# Designing a minibinder for an oyster PrdX deacylase domain

The starting design is a 73-residue minibinder that rests its first and third helices against a largely helical, hydrophobic surface. That surface belongs to the target, PrdX deacylase domain-containing protein 1 from Crassostrea gigas.

Target sequence: NFYAVGLLRMLTALEITMETVRYREKSEREDDLPTTYCKNLFLKDRKGSFYLVIYKEDSILDLKLLKKQVKAYRNFTFASHAELKTIMKVNCVTPFSLVYLSTAKVQIVIAKSLLQETSINFHPLDGRFTTRISFDDLELFLKSLGRYRDVQFVDI

Starting binder sequence: SEEEREFRRLARFVLNRFILILDRYEKGKEEKERIKSSIRDLIANLDNFTMKEIYLKAEKLADETQKFIQKNN

Co-folded model of the target and the binder:
Amino acid sequence: NFYAVGLLRMLTALEITMETVRYREKSEREDDLPTTYCKNLFLKDRKGSFYLVIYKEDSILDLKLLKKQVKAYRNFTFASHAELKTIMKVNCVTPFSLVYLSTAKVQIVIAKSLLQETSINFHPLDGRFTTRISFDDLELFLKSLGRYRDVQFVDI
Amino acid sequence: SEEEREFRRLARFVLNRFILILDRYEKGKEEKERIKSSIRDLIANLDNFTMKEIYLKAEKLADETQKFIQKNN
Repeated sequence: NFYAVGLLRMLTALEITMETVRYREKSEREDDLPTTYCKNLFLKDRKGSFYLVIYKEDSILDLKLLKKQVKAYRNFTFASHAELKTIMKVNCVTPFSLVYLSTAKVQIVIAKSLLQETSINFHPLDGRFTTRISFDDLELFLKSLGRYRDVQFVDI
Repeated sequence: SEEEREFRRLARFVLNRFILILDRYEKGKEEKERIKSSIRDLIANLDNFTMKEIYLKAEKLADETQKFIQKNN
């Protein structure tokens, strides 16, 4: 567990270094390919179950449809800042938090529209920065944690 | 043992990301390829090392990669 967090921190540090260099040269991120931006929400239902929801930024999220698909209890609210810090251990929502054992009961919900995306932006464990990965990379990350089989894919 | 398998899968994911970062740089081709070769060697041998050994080797490669990024900006 400590070693796993350490590996992700190494990656985050490299991504921060690369972002700093790229701002000075301003070439690699904007010039390569159109990218699909996604939103990451950390939600709670009325029974206190937590959900990490990943979907396309340009989609209109229908929370009533979402709650039916994942069988959430009554309605969603956004998780508090305290819950985000305690459970996800970040200031900005990211799937990379799933490395932490504190997220073991967080339900992972992914919009089916992301399955075909070759470029998706997420914050690393430092919300000031952005990393770009494919959906296949996200899949590999989740498989590396043994959590891909728990993903609920939704139509939103 | 399951924890070790998950750790090795995560290590493979992270180390491949080091390679992708290096591949964004056109300068320093010889040094870049040497670091990538070392990363690939670790990836190929993940099953032969303990979690601590993998962590320490990855840390050394992360340091080398960081220095490369700073040098070849």

On the binder's first helix, Phe7, Leu10, Val14, Phe18 and Ile21 follow a strip of target residues that includes Tyr3, Leu7, Leu11, Leu14 and Met18. Binder Phe13 and Arg17 reach a neighbouring patch around target Asp137. The third helix runs alongside, from target Tyr3 past Met10 to Thr17.

All structures and binding outcomes here come from a predictive model, and none has been measured. Each variant is made from, and compared with, the parent sequence, meaning the best binder design so far.

## The binder's tail and the flanks of the hydrophobic strip

What does glutamine in place of Asn73, at the binder's tail, do?

It is predicted to boost binding, and the variant becomes the parent sequence. Both amides touch target Val21, though glutamine is one carbon longer. Elsewhere, binder Leu10 gains target Leu140 and binder Ile21 gains target Glu15, while the losses include the salt bridge from binder Arg17 to target Asp137. This mixed exchange offers no clear explanation for the gain.

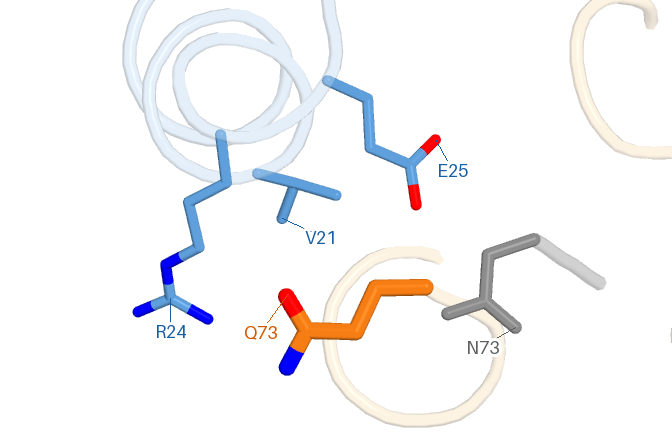
Glutamine (orange) in place of Asn73 (gray), with target Val21, Arg24 and Glu25 in blue. In every panel, a dashed line is a polar contact in that particular model; only those that persist from model to model count as bonds in the text.

How does the binder fare with tyrosine in place of both Phe13 and Phe49?

Predicted binding is weaker, so both phenylalanines stay. On the first helix, Phe13 lies against target Leu11, Asp137 and Leu140, whereas tyrosine only grazes the first two. Binder Arg17 also loses its hydrogen bond to the backbone of target Arg132. Position 49 has no lasting target contact in either form, so a poorly accommodated hydroxyl at 13 is a plausible cause, though the edits are not tested apart.

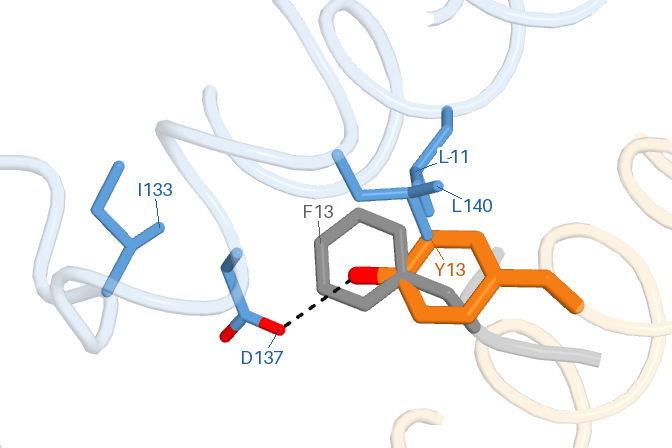
Tyrosine in place of Phe13, with target Leu11, Ile133, Asp137 and Leu140.

What about phenylalanine in place of Tyr55, on the third helix?

This variant is a poorer predicted binder and is set aside. Either ring rests against target Tyr3, Gly6 and Met10. The hydroxyl is the only chemical difference, and the contacts do not reveal why it matters.

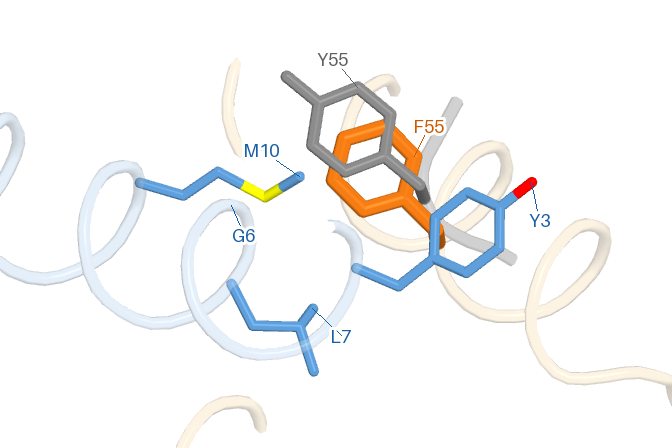
Phenylalanine in place of Tyr55, beside target Tyr3, Gly6, Leu7 and Met10.

What happens with glutamate in place of Gln73?

The edit is predicted to diminish binding, and glutamine remains. The binder's tail no longer holds its contact with target Val21. Glutamate is about the same size as glutamine but is charged, so it may prefer water to a hydrophobic neighbour.

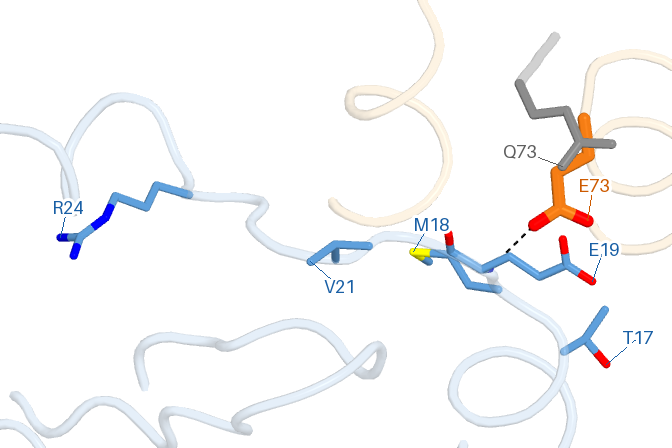
Glutamate in place of Gln73, with target Thr17, Met18, Glu19, Val21 and Arg24.

How does leucine in place of Met51 compare?

Predicted binding is essentially unchanged, and the parent sequence keeps methionine. Both residues meet target Tyr3 from the start of the third helix, suggesting that either hydrophobic side chain can serve. Meanwhile, target Leu140 trades its contact with binder Phe13 for one with binder Arg9.

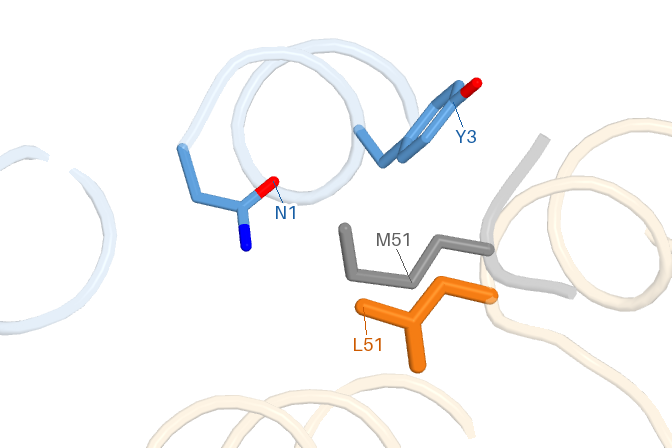
Leucine in place of Met51, near target Asn1 and Tyr3.

## The rim around target Thr17, Met18 and Arg22

What follows from tryptophan in place of Glu3, together with lysine in place of Arg24?

Predicted binding is much weaker, and neither edit is kept. They sit at opposite ends of the binder's first helix. Glu3 hydrogen-bonds to target Asn1, while tryptophan meets target Leu101 instead. Binder Arg24 hydrogen-bonds to target Thr130 and lies near the like charge of target Arg22, while lysine rests on target Met18. Binder Leu10 also loses target Leu140 and Ser144. The lost hydrogen bonds and packing may both matter, but neither edit can be singled out.

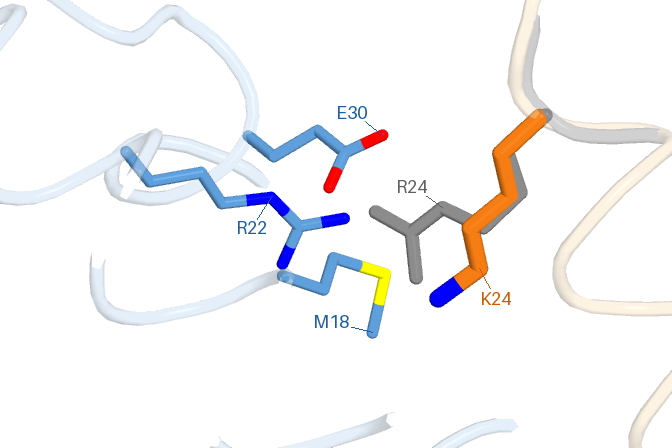
Lysine in place of Arg24, with the old binder laid onto the new pose and target Met18, Arg22 and Glu30 drawn.

What is the effect of serine in place of Arg12 and lysine in place of Gln70?

The pair makes a far poorer predicted binder and is dropped. Position 12, on the first helix, has no stable target contact before or after. Position 70, on the third, only brushes target Thr17 in both forms. The contacts leave this large loss unexplained.

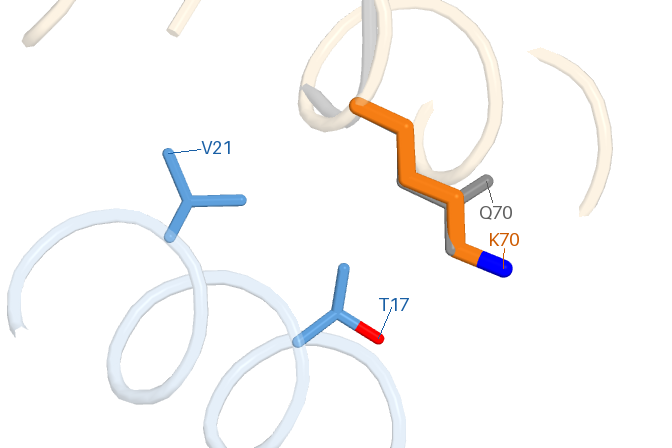
Lysine in place of Gln70, with the old binder laid onto the new pose beside target Thr17 and Val21.

What does tyrosine in place of the binder's Arg24 do?

Predicted binding is much stronger, and this variant becomes the parent sequence. Arginine's hydrogen bond to target Thr130 is gone, but so is its positive charge beside target Arg22. Tyrosine lies against target Met18, Val21 and Arg128, and hydrogen-bonds to target Glu25 and Arg128.

A neutral ring with a polar tip seems well suited to this site, where hydrophobic residues border charged ones. The earlier lysine also reaches target Met18, but keeps the positive charge and makes neither hydrogen bond. The gain comes even though binder Phe18 loses target Leu11 and binder Ile21 loses target Glu15.

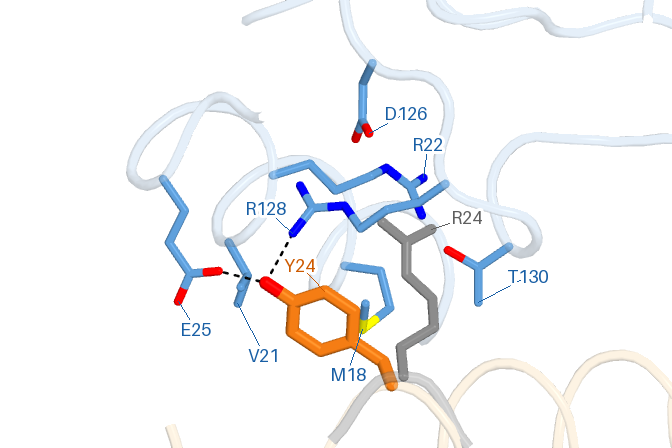
Tyrosine in place of Arg24, among target Met18, Val21, Arg22, Glu25, Arg128 and Thr130.

How does phenylalanine in place of Leu20, a turn earlier on the same helix, fare?

It is predicted to diminish binding, so leucine stays. Leucine touches target Phe129, whereas the larger ring meets target Arg29. Giving up a hydrophobic partner may cost more than is recovered through new contacts from binder Arg17 to target Ile133 and from binder Ile21 to target Glu15.

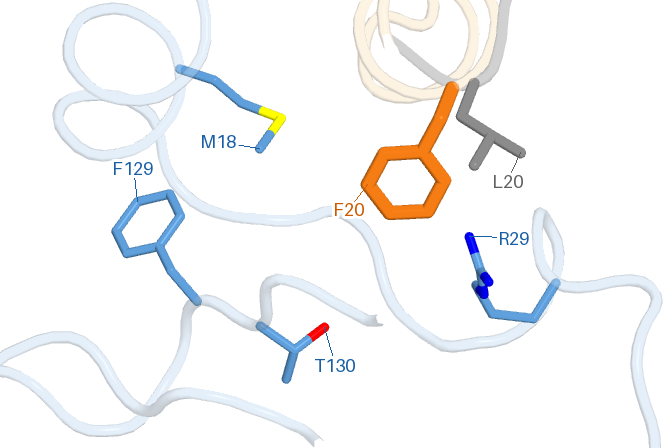
Phenylalanine in place of Leu20, with target Met18, Arg29, Phe129 and Thr130.

## Along the target helix, from Leu11 to Thr17

What happens with tyrosine in place of Phe18, on the first helix?

The variant is a much poorer predicted binder and is not carried forward. Phenylalanine contacts target Leu14, and tyrosine adds target Leu11, but binder Tyr24 loses its hydrogen bond to target Glu25. A likely difficulty is the hydroxyl among leucines, whose side chains cannot replace the hydrogen bonds it would make with water.

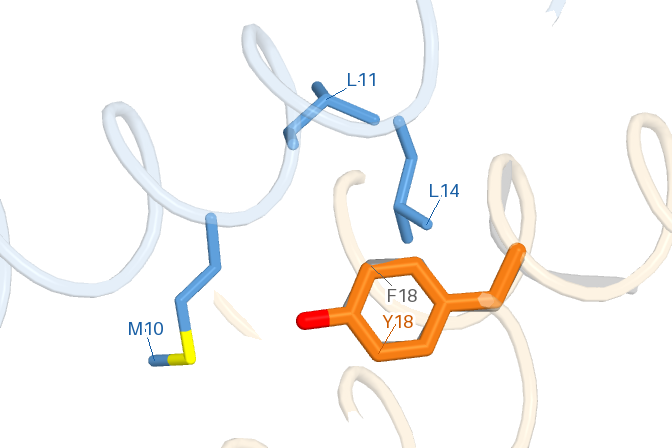
Tyrosine in place of Phe18, beside target Met10, Leu11 and Leu14.

And alanine in place of Ile69, late in the third helix?

Predicted binding is weaker, and isoleucine is retained. Isoleucine reaches target Thr17, while alanine makes no consistent target contact. A lone methyl group is probably too short to span the gap.

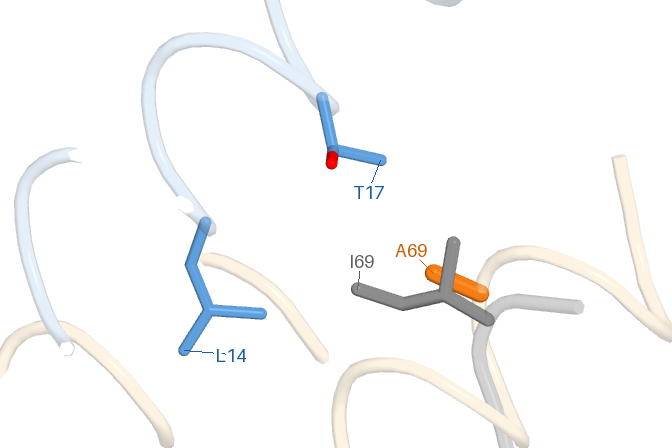
Alanine in place of Ile69, with target Leu14 and Thr17.

## The surface around target Tyr3 and Leu140

What comes of methionine in place of Glu6, along with aspartate in place of Asn48?

The result is a better predicted binder, and both edits enter the parent sequence. Early in the first helix, Glu6 only skims target Leu140, whereas methionine settles against it, and binder Phe13 gives up that contact. A flexible hydrophobic chain plausibly suits leucine better than a carboxylate does. Position 48, on the second helix, has no regular target contact either way, but its edit could still contribute.

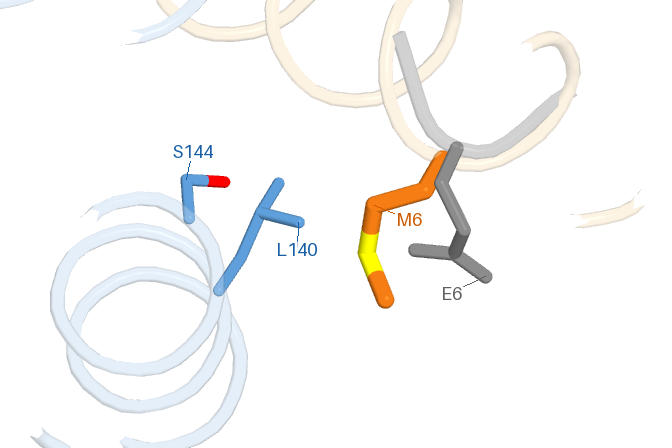
Methionine in place of Glu6, near target Leu140 and Ser144.

How does the binder respond to tryptophan in place of Lys52, on the third helix?

The edit is predicted to diminish binding sharply and is discarded. Both side chains touch target Tyr3, but the far end of the interface changes. Binder Arg17 loses its hydrogen bond to the backbone of target Thr130, binder Tyr24 loses its bond to target Arg128, and binder Leu20 leaves target Phe129. The bulky ring may shift how the binder sits, at a cost that regained contacts with target Leu11 and Glu15 do not repay.

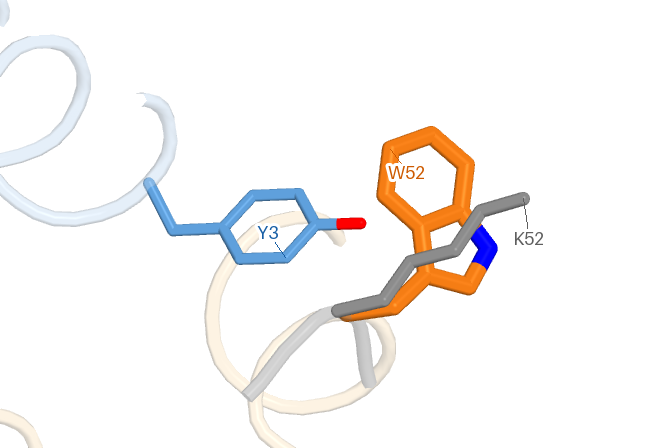
Tryptophan in place of Lys52, next to target Tyr3.

What about histidine in place of Phe7, combined with threonine in place of Tyr55?

Predicted binding is far weaker, so the parent sequence stands. On the first helix, histidine keeps target Tyr3 and Leu7 but loses Ala4. On the third, threonine keeps target Tyr3 but loses Gly6 and Met10. Binder Met6 and Leu10 also part from target Leu140, although polar links form elsewhere to target Asp137 and Thr17. The smaller, more polar side chains probably cover this surface less well, but the share due to each is unknown.

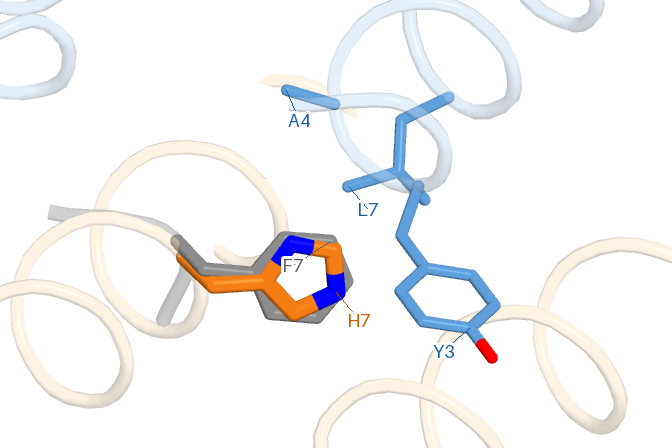
Histidine in place of Phe7, with the old binder laid onto the new pose and target Tyr3, Ala4 and Leu7 drawn.

What do histidine in place of Leu10 and glycine in place of Ala58 do together?

They give a far poorer predicted binder, and neither is adopted. The variant cannot be placed reliably on the target, so its contacts are unknown. In the parent sequence, Leu10 nestles among target Ala4, Leu7, Leu8, Leu140 and Ser144, while Ala58 lightly brushes target Leu7 and Met10. A polar ring may disrupt that mostly hydrophobic site, glycine may loosen the third helix, or both may happen.

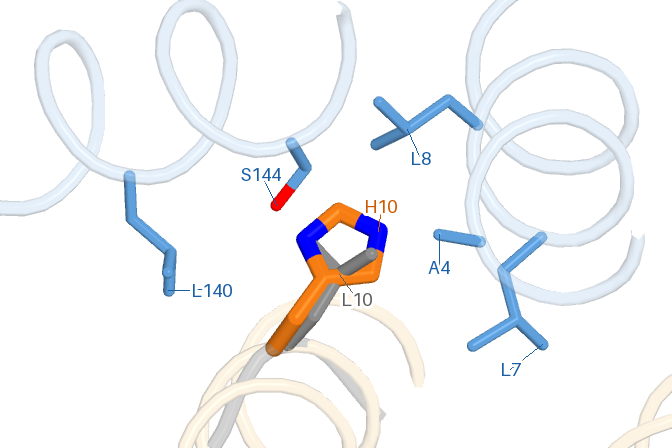
Histidine in place of Leu10, with the variant laid onto the earlier design's pose among target Ala4, Leu7, Leu8, Leu140 and Ser144.

How does a variant with tryptophan in place of Phe13 and tyrosine in place of Lys52 compare?

Its predicted binding is weaker, and the edits are left out. Phe13 contacts target Leu11, Ile133 and Asp137. Tryptophan exchanges target Ile133 for Leu140 and Phe141 and adds a hydrogen bond to Asp137, while binder position 52 stays on target Tyr3. However, binder Met6, Val14 and Tyr24 lose target Leu140, Leu7 and Val21, respectively. Either new ring may be displacing contacts elsewhere.

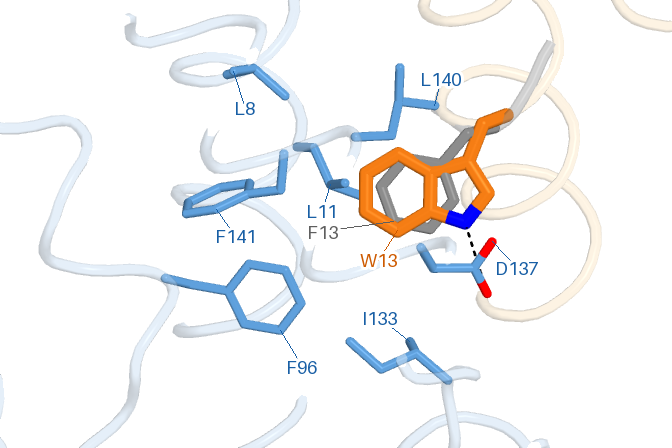
Tryptophan in place of Phe13, with target Leu11, Ile133, Asp137, Leu140 and Phe141.

## The interface as a whole

The best design carries methionine in place of Glu6, tyrosine in place of Arg24, aspartate in place of Asn48 and glutamine in place of Asn73. It is a far better predicted binder than the starting design, and its interface is modelled with confidence.

Final binder sequence: SEEERMFRRLARFVLNRFILILDYYEKGKEEKERIKSSIRDLIANLDDFTMKEIYLKAEKLADETQKFIQKNQ

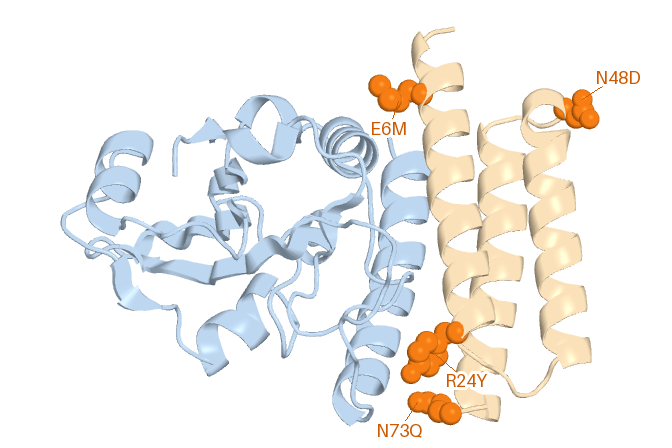
The final complex, with the target in pale blue, the binder in pale orange and the side chains that differ from the start as orange spheres.

The predictions favor a hydrophobic face on the binder's first helix, where Phe7, Leu10, Phe13, Val14, Phe18 and Ile21 cover the target's leucine-rich surface. Beside them, binder Arg17 forms a salt bridge with target Glu15 and hydrogen-bonds to the target backbone at Thr130 and Arg132. Binder Val14, Arg17 and Ile21 are never edited, so their roles are inferred from contacts alone.

The clearest gain comes from tyrosine at binder position 24, which offers a ring to target Met18 and Val21 and hydrogen bonds to target Glu25 and Arg128, with no positive charge beside target Arg22. Elsewhere on the binder, the predictions prefer leucine to phenylalanine at 20, tyrosine to phenylalanine at 55, and isoleucine to alanine at 69, while 51 accepts methionine or leucine. Glutamine is preferred at 73, although it is not among the final contacts. Methionine at 6 and aspartate at 48 are supported only as a pair.

The predictions disfavor a hydroxyl on binder Phe18, tryptophan at 52 and a negative charge at 73. Paired edits also suggest caution with polar residues at 7 and 10 and larger rings at 13. Above all, the predictions favor side chains that suit their own patch of the target while leaving the rest of the interface well seated.